# Substitutions in a nanobody against an antibiotic biosynthesis monooxygenase

The starting design is a 125-residue nanobody (VHH), modelled with all three CDR loops against a surface of helix and strand on an antibiotic biosynthesis monooxygenase from Sphingomonadaceae. All structures, and all effects of a change on binding, are computed rather than measured.

Target sequence: MHEKLIEHSHIVIKDGQAERYIELFPTFRDIFFSHPGAVSLRLLRDKAVENAFVCAMEWESAASKQLLIKSPEIKAWMEIFWPLVGNEKNSYFEDVG

Starting design: QVQLQESGGGTVQPGGSLKLSCSAAPESQFSFFYMGWFRQAPGQEREFVAGIFWSGGRTYYADSVKGRFTISRDNAMNAVYLQMNSVKAEDTAVYYCAASETMNTKNFKEGFHYWGQGTQVTVSS

Modelled complex:
Amino acid sequence: MHEKLIEHSHIVIKDGQAERYIELFPTFRDIFFSHPGAVSLRLLRDKAVENAFVCAMEWESAASKQLLIKSPEIKAWMEIFWPLVGNEKNSYFEDVG
Amino acid sequence: QVQLQESGGGTVQPGGSLKLSCSAAPESQFSFFYMGWFRQAPGQEREFVAGIFWSGGRTYYADSVKGRFTISRDNAMNAVYLQMNSVKAEDTAVYYCAASETMNTKNFKEGFHYWGQGTQVTVSS
């Protein structure tokens, strides 16, 4: 049995770039769901903190995530994302309920 | 509880080469945004040497090592390597592996929270 990987990316987008990031996100969604073991994906915009987002991701396993991060598609996507992002930090969760 | 483990330190003659390696413990399943190397010589503050982003396409070098050192990375193993060529006496230091789960595009050095124990590199004639 593989333990699910639950990851939240906490993203602060550069001033003036939030709408560009929102427009870009469907391309990430396409890449994410094109790989085996992708379970769920949501992009949440913080209502109080400007330019702040959470990308909530779930994979069947850490190995499933490795398939994505090795892909040429995600590396190319990262080059488009990089100019938009100011800061990103990942948190990892265990499902306890 | 991430543990970074350096290896490959030792004594090398000026103009010689040495390769440092660092890996996270097997329990670490997380992808680090940055991995890199810092060093500290006696009587000096710890200084940045080289860093690499997880995608491999972005590398960073202190001016003092540009053209002589090369950083590389294996994400599947959470490992980073520093190839040191044309070493100088000034490269003598304890070298520390470091890693970050934070990406800051304005100051990538901010956020290195995980550190190894260090490995001694001595350049001596």
């Amino acid at each position: 049995m593989h333990e699910k990987l639950i990851e939240h990316s906490h993203i602060v987008i550069k001033d003036g770039q939030a709408e560009r990031y929102i427009e870009l996100f469907p391309t990430f969604r396409d890449i994410f769901f094109s790989h085996p073991g992708a379970v769920s994906l949501r992009l949440l915009r913080d209502k109080a903190v400007e330019n702040a987002f959470v990308c909530a991701m779930e994979w069947e396993s850490a190995a499933s995530k490795q398939l994505l991060i090795k892909s040429p598609e995600i590396k190319a996507w990262m080059e488009i994302f990089w100019p938009l992002v100011g800061n990103e930090k990942n948190s990892y969760f265990e499902d306890v309920g | 509880q991430v543990q970074l483990q350096e290896s490959g330190g030792g004594t090398v003659q000026p103009g010689g080469s040495l390769k440092l390696s660092c890996s996270a413990a097997p329990e670490s399943q997380f992808s680090f945004f940055y991995m890199g190397w810092f060093r500290q010589a006696p009587g000096q503050e710890r200084e940045f040497v080289a860093g690499i982003f997880w995608s491999g396409g972005r590398t960073y070098y202190a001016d003092s090592v540009k053209g002589r050192f090369t950083i590389s990375r294996d994400n599947a193993m959470n490992a980073v390597y520093l190839q040191m060529n044309s070493v100088k006496a000034e490269d003598t230091a304890v070298y520390y592996c470091a890693a970050s789960e934070t990406m800051n595009t304005k100051n990538f050095k901010e956020g290195f929270h995980y550190w190894g124990q260090g490995t001694q590199v001595t350049v001596s004639s």

Residues are numbered sequentially along each chain, not by an antibody scheme. The binder's CDR2 covers the helical part of the site: Phe53 lies against target Met78 and Trp82, Trp54 against Ile69, Ile74 and Met78, and Arg58 forms a salt bridge with Glu79 while resting on Trp82. CDR1 reaches the strand, with Phe30 on target Tyr92 and Phe33 on Glu88 and Asn90. CDR3 spans both parts. Its Met103 sits among target Met78, Trp82, Val85 and Glu88, its Thr105 also meets Trp82, and between them they hydrogen-bond to the target backbone at Val85, Gly86 and Glu88.

1. Substituting tyrosine 60 to tryptophan, in CDR2, makes predicted binding much stronger than that of the starting design. Either side chain only grazes target Trp82, so direct contact explains little. The gains appear elsewhere: binder Tyr34 now hydrogen-bonds to Trp82, binder Ser55 hydrogen-bonds to Glu79, and binder Trp54 reaches Lys75. The larger ring may help settle the surrounding loops against the helix. This design becomes the running best, and Trp60 is carried forward.

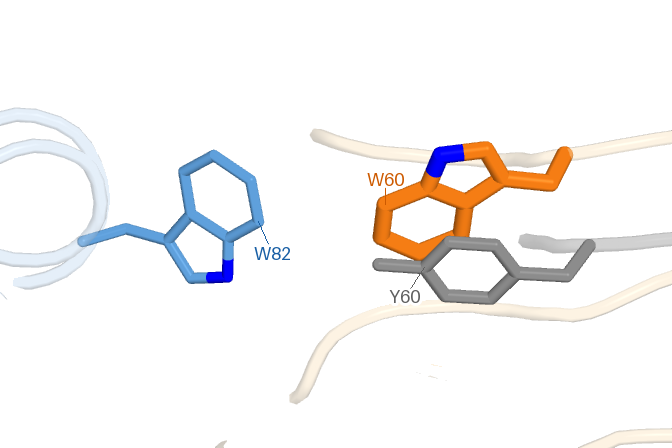
Tyrosine 60 to tryptophan beside target Trp82, with the old side chain in gray, the new one in orange and the target in blue. Only one of the repeated predictions is pictured each time, with dashes for its possible hydrogen bonds; the description keeps to bonds found in a majority of the models.

2. With phenylalanine 33 to histidine, in CDR1, the modelled interface deteriorates sharply relative to the running best. Phe33 lies across Glu88 and Asn90 of the target strand, whereas the histidine design cannot be placed reliably. Although those target residues are polar, the position seems to need a broad nonpolar ring to cover them, and histidine is smaller and more polar.

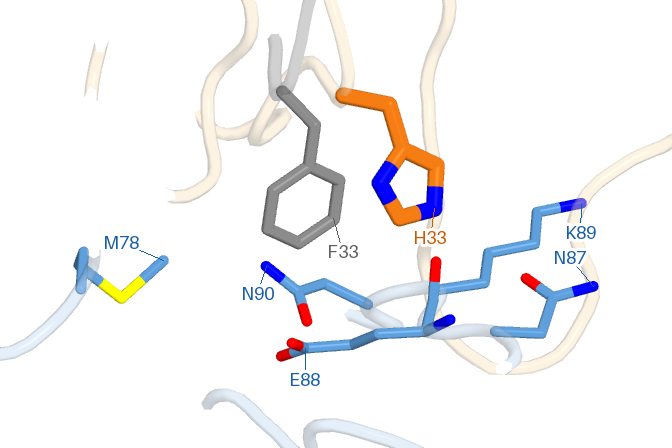
Phenylalanine 33 to histidine, overlaid on the earlier pose, near target Glu88, Lys89 and Asn90.

3. Also in CDR1, phenylalanine 30 to arginine gives a far weaker modelled interaction. The phenyl ring rests on target Tyr92, and with arginine no dependable binding position emerges. A flexible, charged side chain is probably a poor substitute in this aromatic pairing, and Phe30 stays.

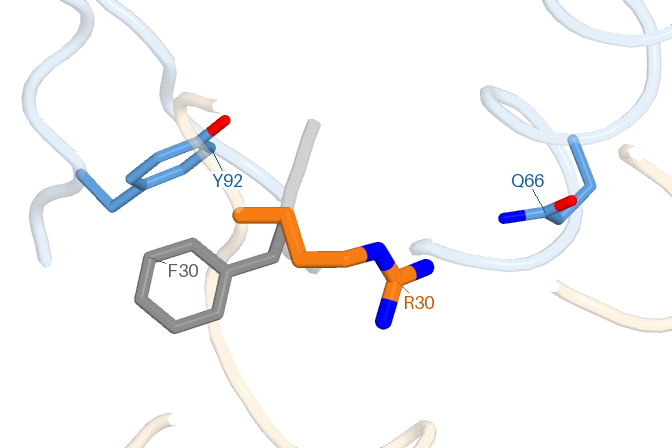
Phenylalanine 30 to arginine, superimposed on the earlier pose, with target Gln66 and Tyr92.

4. This design changes asparagine 104 to glycine in CDR3, and predicted binding is much weaker. Asn104 only brushes target Gly86 and Asn87, so its contacts do not explain why the binder's placement becomes uncertain. One possibility is that glycine loosens the backbone between binder Met103 and Thr105, both of which hydrogen-bond to the target's main chain.

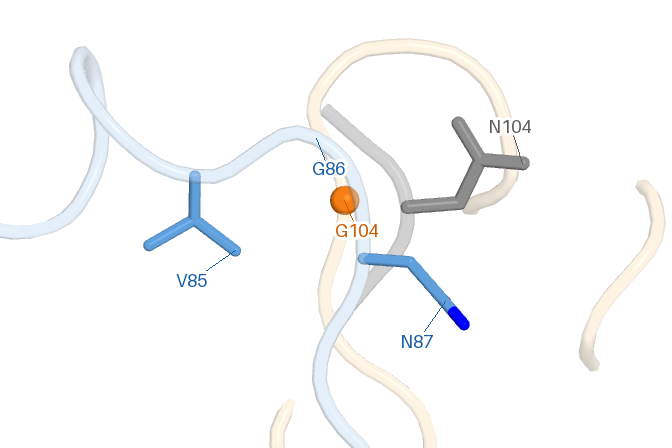
Asparagine 104 to glycine next to target Val85, Gly86 and Asn87.

5. The modelled interface deteriorates greatly with phenylalanine 53 to histidine, in CDR2. Phe53 sits against target Met78 and Trp82, and the substituted binder has no well-defined pose. The thioether and indole of those residues form a hydrophobic patch, which likely suits a phenyl ring better than a polar imidazole.

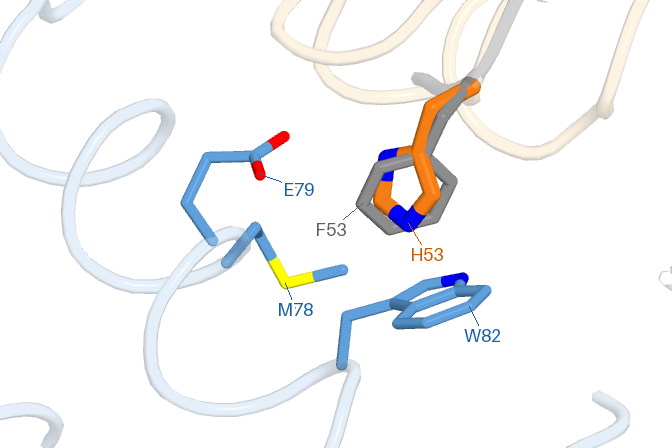
Phenylalanine 53 to histidine, laid onto the earlier pose, with target Met78, Glu79 and Trp82.

6. At the same position, phenylalanine 53 to glycine leaves predicted binding far weaker than in the running best. No side chain remains to cover target Met78 and Trp82, and the complex cannot be modelled with confidence. An empty space over the patch and a more mobile CDR2 could both contribute.

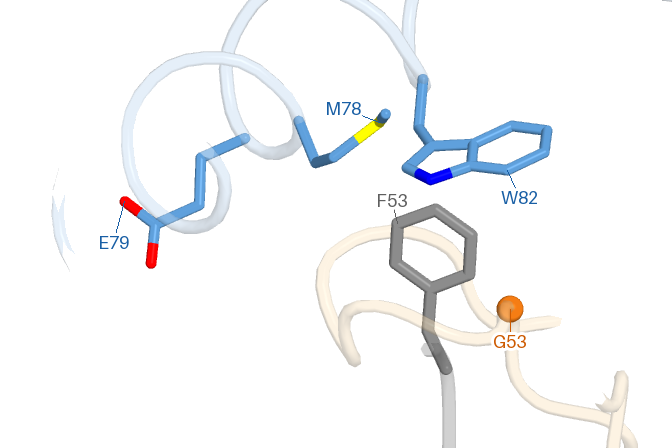
Phenylalanine 53 to glycine opposite target Met78, Glu79 and Trp82.

7. When CDR2 takes the substitution glycine 57 to threonine, the modelled interaction gets much weaker. Gly57 makes only marginal contact with target Glu79, and the threonine design offers no trustworthy structure to compare. A branched side chain may crowd the loop, or the turn may need backbone angles that glycine adopts most easily.

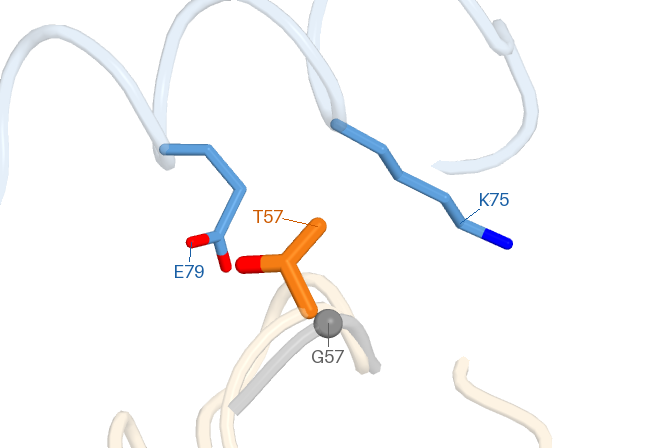
Glycine 57 to threonine, overlaid on the earlier pose, near target Lys75 and Glu79.

8. With serine 31 to tryptophan, in CDR1, the modelled interface improves. Serine scarcely reaches target Lys65, Ile69 and Tyr92, while tryptophan lies against Lys65 and Ile69. Its indole presumably covers the isoleucine and the hydrocarbon stem of the lysine. That appears to outweigh the packing lost between binder Trp54 and target Lys75, and between binder Ser55 and target Glu79. The running best now carries Trp31 and Trp60.

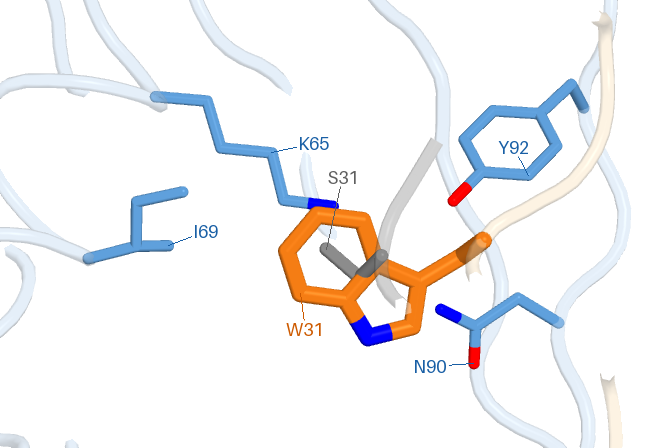
Serine 31 to tryptophan among target Lys65, Ile69, Asn90 and Tyr92.

9. Changing arginine 58 to tyrosine, in CDR2, greatly weakens predicted binding against the new running best. Arginine both pairs with target Glu79 and leans on Trp82, and without it the binder finds no convincing position. Tyrosine could in principle stack on an indole but cannot form the salt bridge, which suggests that the charge matters.

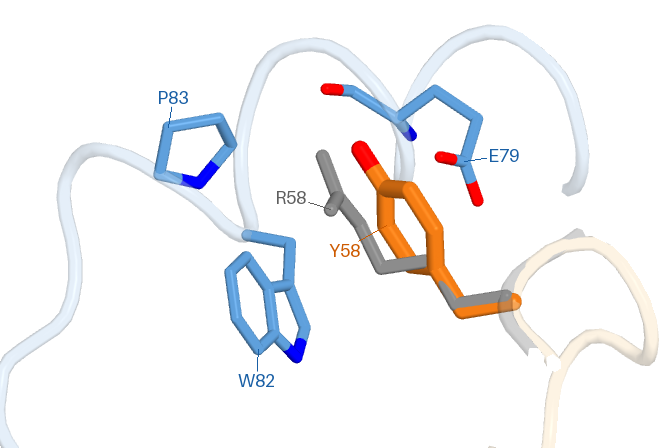
Arginine 58 to tyrosine, superimposed on the earlier pose, with target Glu79, Trp82 and Pro83.

10. Back in CDR1, tryptophan 31 to arginine makes the modelled interaction far weaker. The side chain leaves target Lys65 and Ile69 for Tyr92, the binder shifts, and its Ser55 loses the hydrogen bond to Glu79. A positive charge may be unwelcome near Lys65, and arginine offers Ile69 less nonpolar surface. Trp31 is kept.

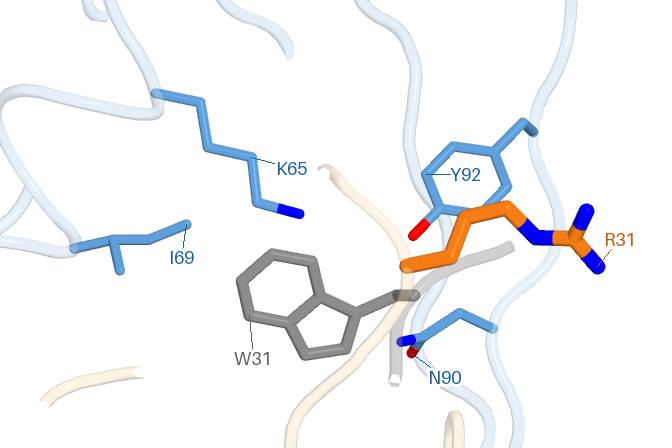
Tryptophan 31 to arginine with target Lys65, Ile69, Asn90 and Tyr92.

11. Serine 55 to asparagine, in CDR2, causes a large deterioration of the modelled interface. Serine fits against target Met78 and hydrogen-bonds to Glu79, whereas asparagine merely skims Lys75 and Met78. Binder Tyr34 also loses its hydrogen bond to Trp82, and binder Thr105 its packing against Val85. Polarity alone is apparently not enough, perhaps because the larger amide does not fit where the hydroxyl does.

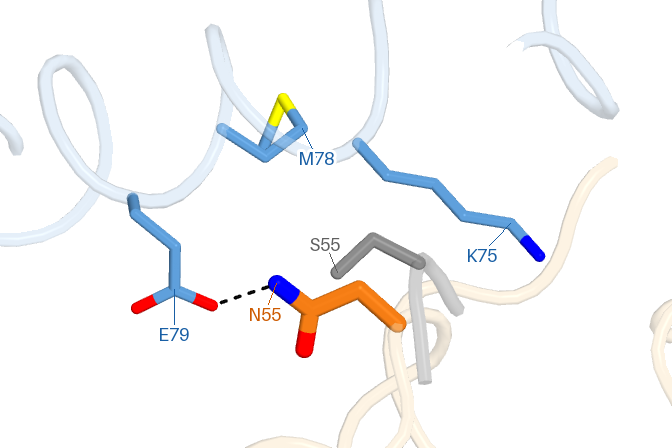
Serine 55 to asparagine beside target Lys75, Met78 and Glu79.

12. After tyrosine 34 to phenylalanine, in CDR1, predicted binding is essentially unchanged. Removing the hydroxyl ends the hydrogen bond to target Trp82, but the ring now packs against that residue, which may compensate. Binder Ser55 loses its bond to Glu79 and binder Met103 its contact with Phe81, with no clear net cost. The running best retains Tyr34.

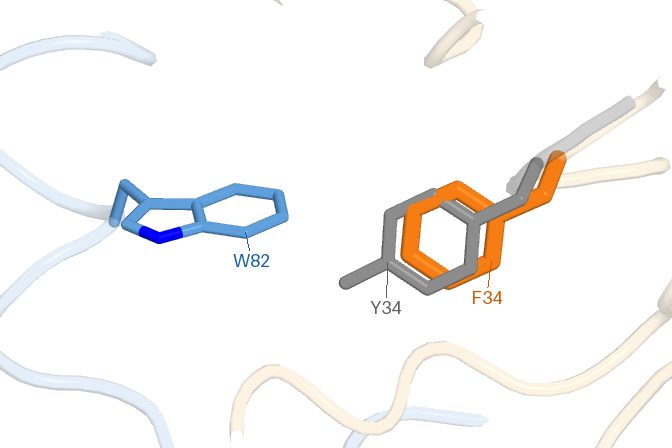
Tyrosine 34 to phenylalanine next to target Trp82.

13. In CDR2, phenylalanine 53 to methionine produces a much weaker modelled interaction. The ring's contacts with target Met78 and Trp82 give way to a complex with no reliable arrangement. Methionine is hydrophobic, so together with the histidine and glycine designs this suggests that the patch needs a flat, rigid shape as well as nonpolar character.

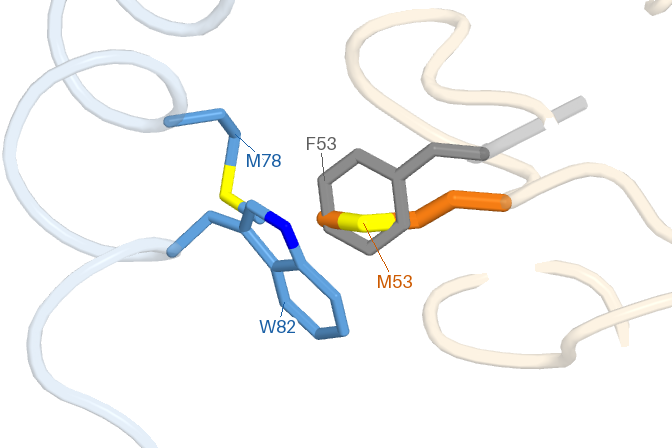
Phenylalanine 53 to methionine with target Met78 and Trp82.

14. Predicted binding is weaker with serine 55 to alanine. Alanine keeps the contact with target Met78 but has no hydroxyl to offer Glu79. The loss is smaller than with asparagine, consistent with a position where small size preserves the fit and the hydrogen bond adds to it. Ser55 stays.

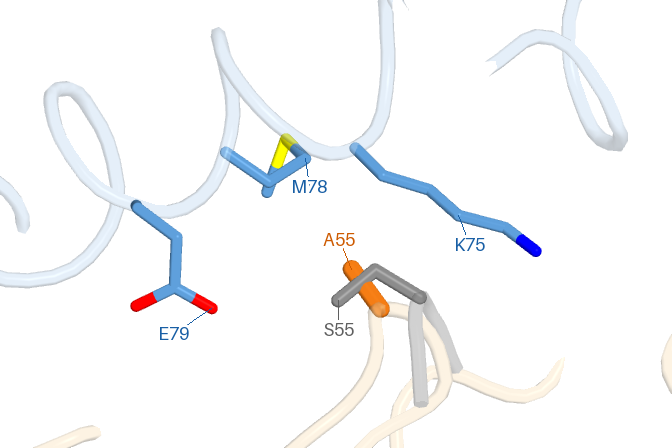
Serine 55 to alanine near target Lys75, Met78 and Glu79.

15. This design substitutes threonine 105 to valine in CDR3, and the modelled interface deteriorates severely. Thr105 touches target Trp82 and Val85, hydrogen-bonds through its side chain to the backbone of Val85, and pairs main chain to main chain with Gly86. Valine has nearly the same shape, yet the binder's position becomes uncertain. The likeliest cause is the missing hydroxyl, whose replacement by a methyl would leave a target backbone group without its partner.

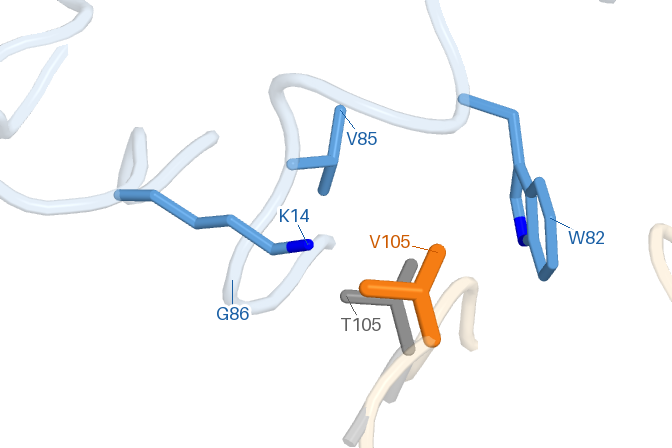
Threonine 105 to valine among target Lys14, Trp82, Val85 and Gly86.

16. The modelled interaction gets weaker with methionine 103 to phenylalanine, also in CDR3. Both residues contact target Phe81, Trp82, Val85 and Glu88, and both make the backbone hydrogen bond with Glu88. The differences lie elsewhere in the binder: Tyr34 trades its hydrogen bond to target Trp82 for packing, Ser55 loses its bond to Glu79, and Thr105 no longer packs against Val85. The rigid ring may fit only by nudging its neighbours, where methionine can bend.

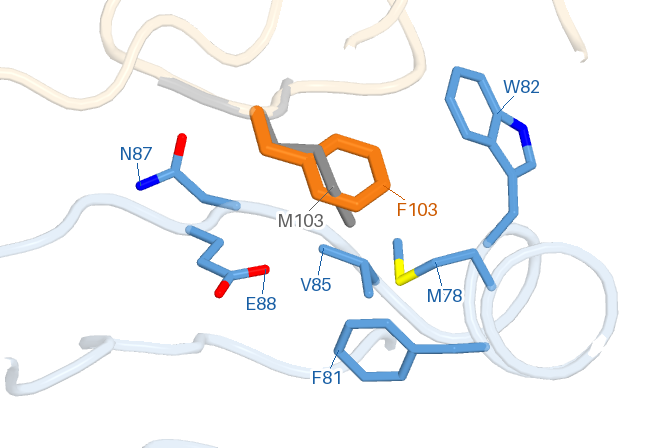
Methionine 103 to phenylalanine with target Phe81, Trp82, Val85 and Glu88.

17. Phenylalanine 33 to leucine, in CDR1, leaves predicted binding much weaker. In the running best, Phe33 spans target Glu88, Lys89 and Asn90, while the leucine design cannot be positioned with any certainty. Leucine is nonpolar but not flat, and histidine is flat but polar, so the strand appears to call for both properties at once.

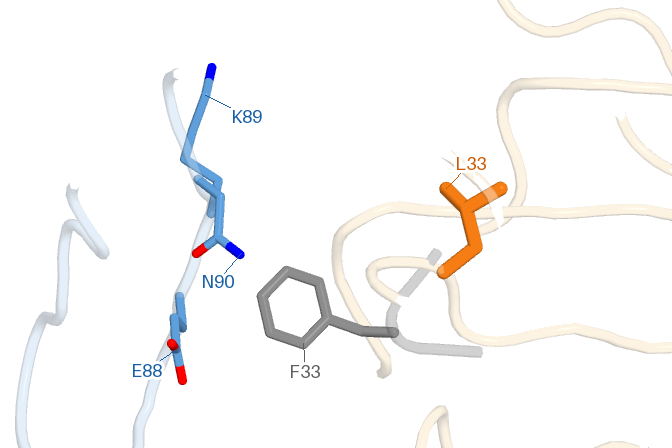
Phenylalanine 33 to leucine, laid onto the earlier pose, with target Glu88, Lys89 and Asn90.

The best design overall is design 8, which combines tyrosine 60 to tryptophan with serine 31 to tryptophan. Its predicted binding is much stronger than that of the starting design, and its interface is modelled with moderate confidence. In this model binder Trp60 rests against target Trp82, and the binder's framework residue Asn75 joins Trp31 and Trp54 around target Ile69.

Final design: QVQLQESGGGTVQPGGSLKLSCSAAPESQFWFFYMGWFRQAPGQEREFVAGIFWSGGRTWYADSVKGRFTISRDNAMNAVYLQMNSVKAEDTAVYYCAASETMNTKNFKEGFHYWGQGTQVTVSS

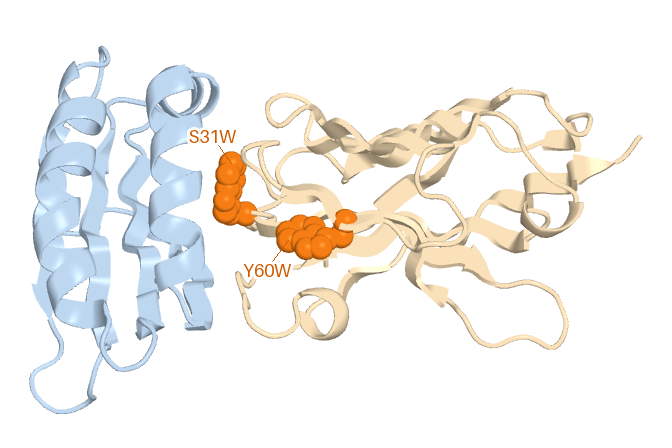
The whole final complex, with the target in pale blue, the binder in pale orange and the substituted side chains, Trp31 and Trp60, as orange spheres.

Against this target, the predictions favor aromatic cover of the helical surface: phenylalanine at binder position 53 over target Met78 and Trp82, tryptophan at 31 over Lys65 and Ile69, and tryptophan at 60 beside Trp82. Binder Trp54 belongs to the same surface, though no design tests it. Along the target strand they favor phenylalanine at binder positions 33 and 30, while position 34 accepts either tyrosine or phenylalanine next to target Trp82.

They also favor precisely placed polar groups. Target Glu79 is best served by arginine at binder position 58 and the small hydroxyl of serine at 55. The target backbone from Val85 to Glu88 is best met by threonine at 105 and a flexible methionine at 103. The predictions argue against arginine at 30 or 31, polar or non-aromatic replacements at 33 or 53, bulkier residues at 55 or 103, and removal of the charge at 58 or the hydroxyls at 55 and 105. They also favor keeping binder Gly57 and Asn104, which hardly contact the target but may hold their loops in shape.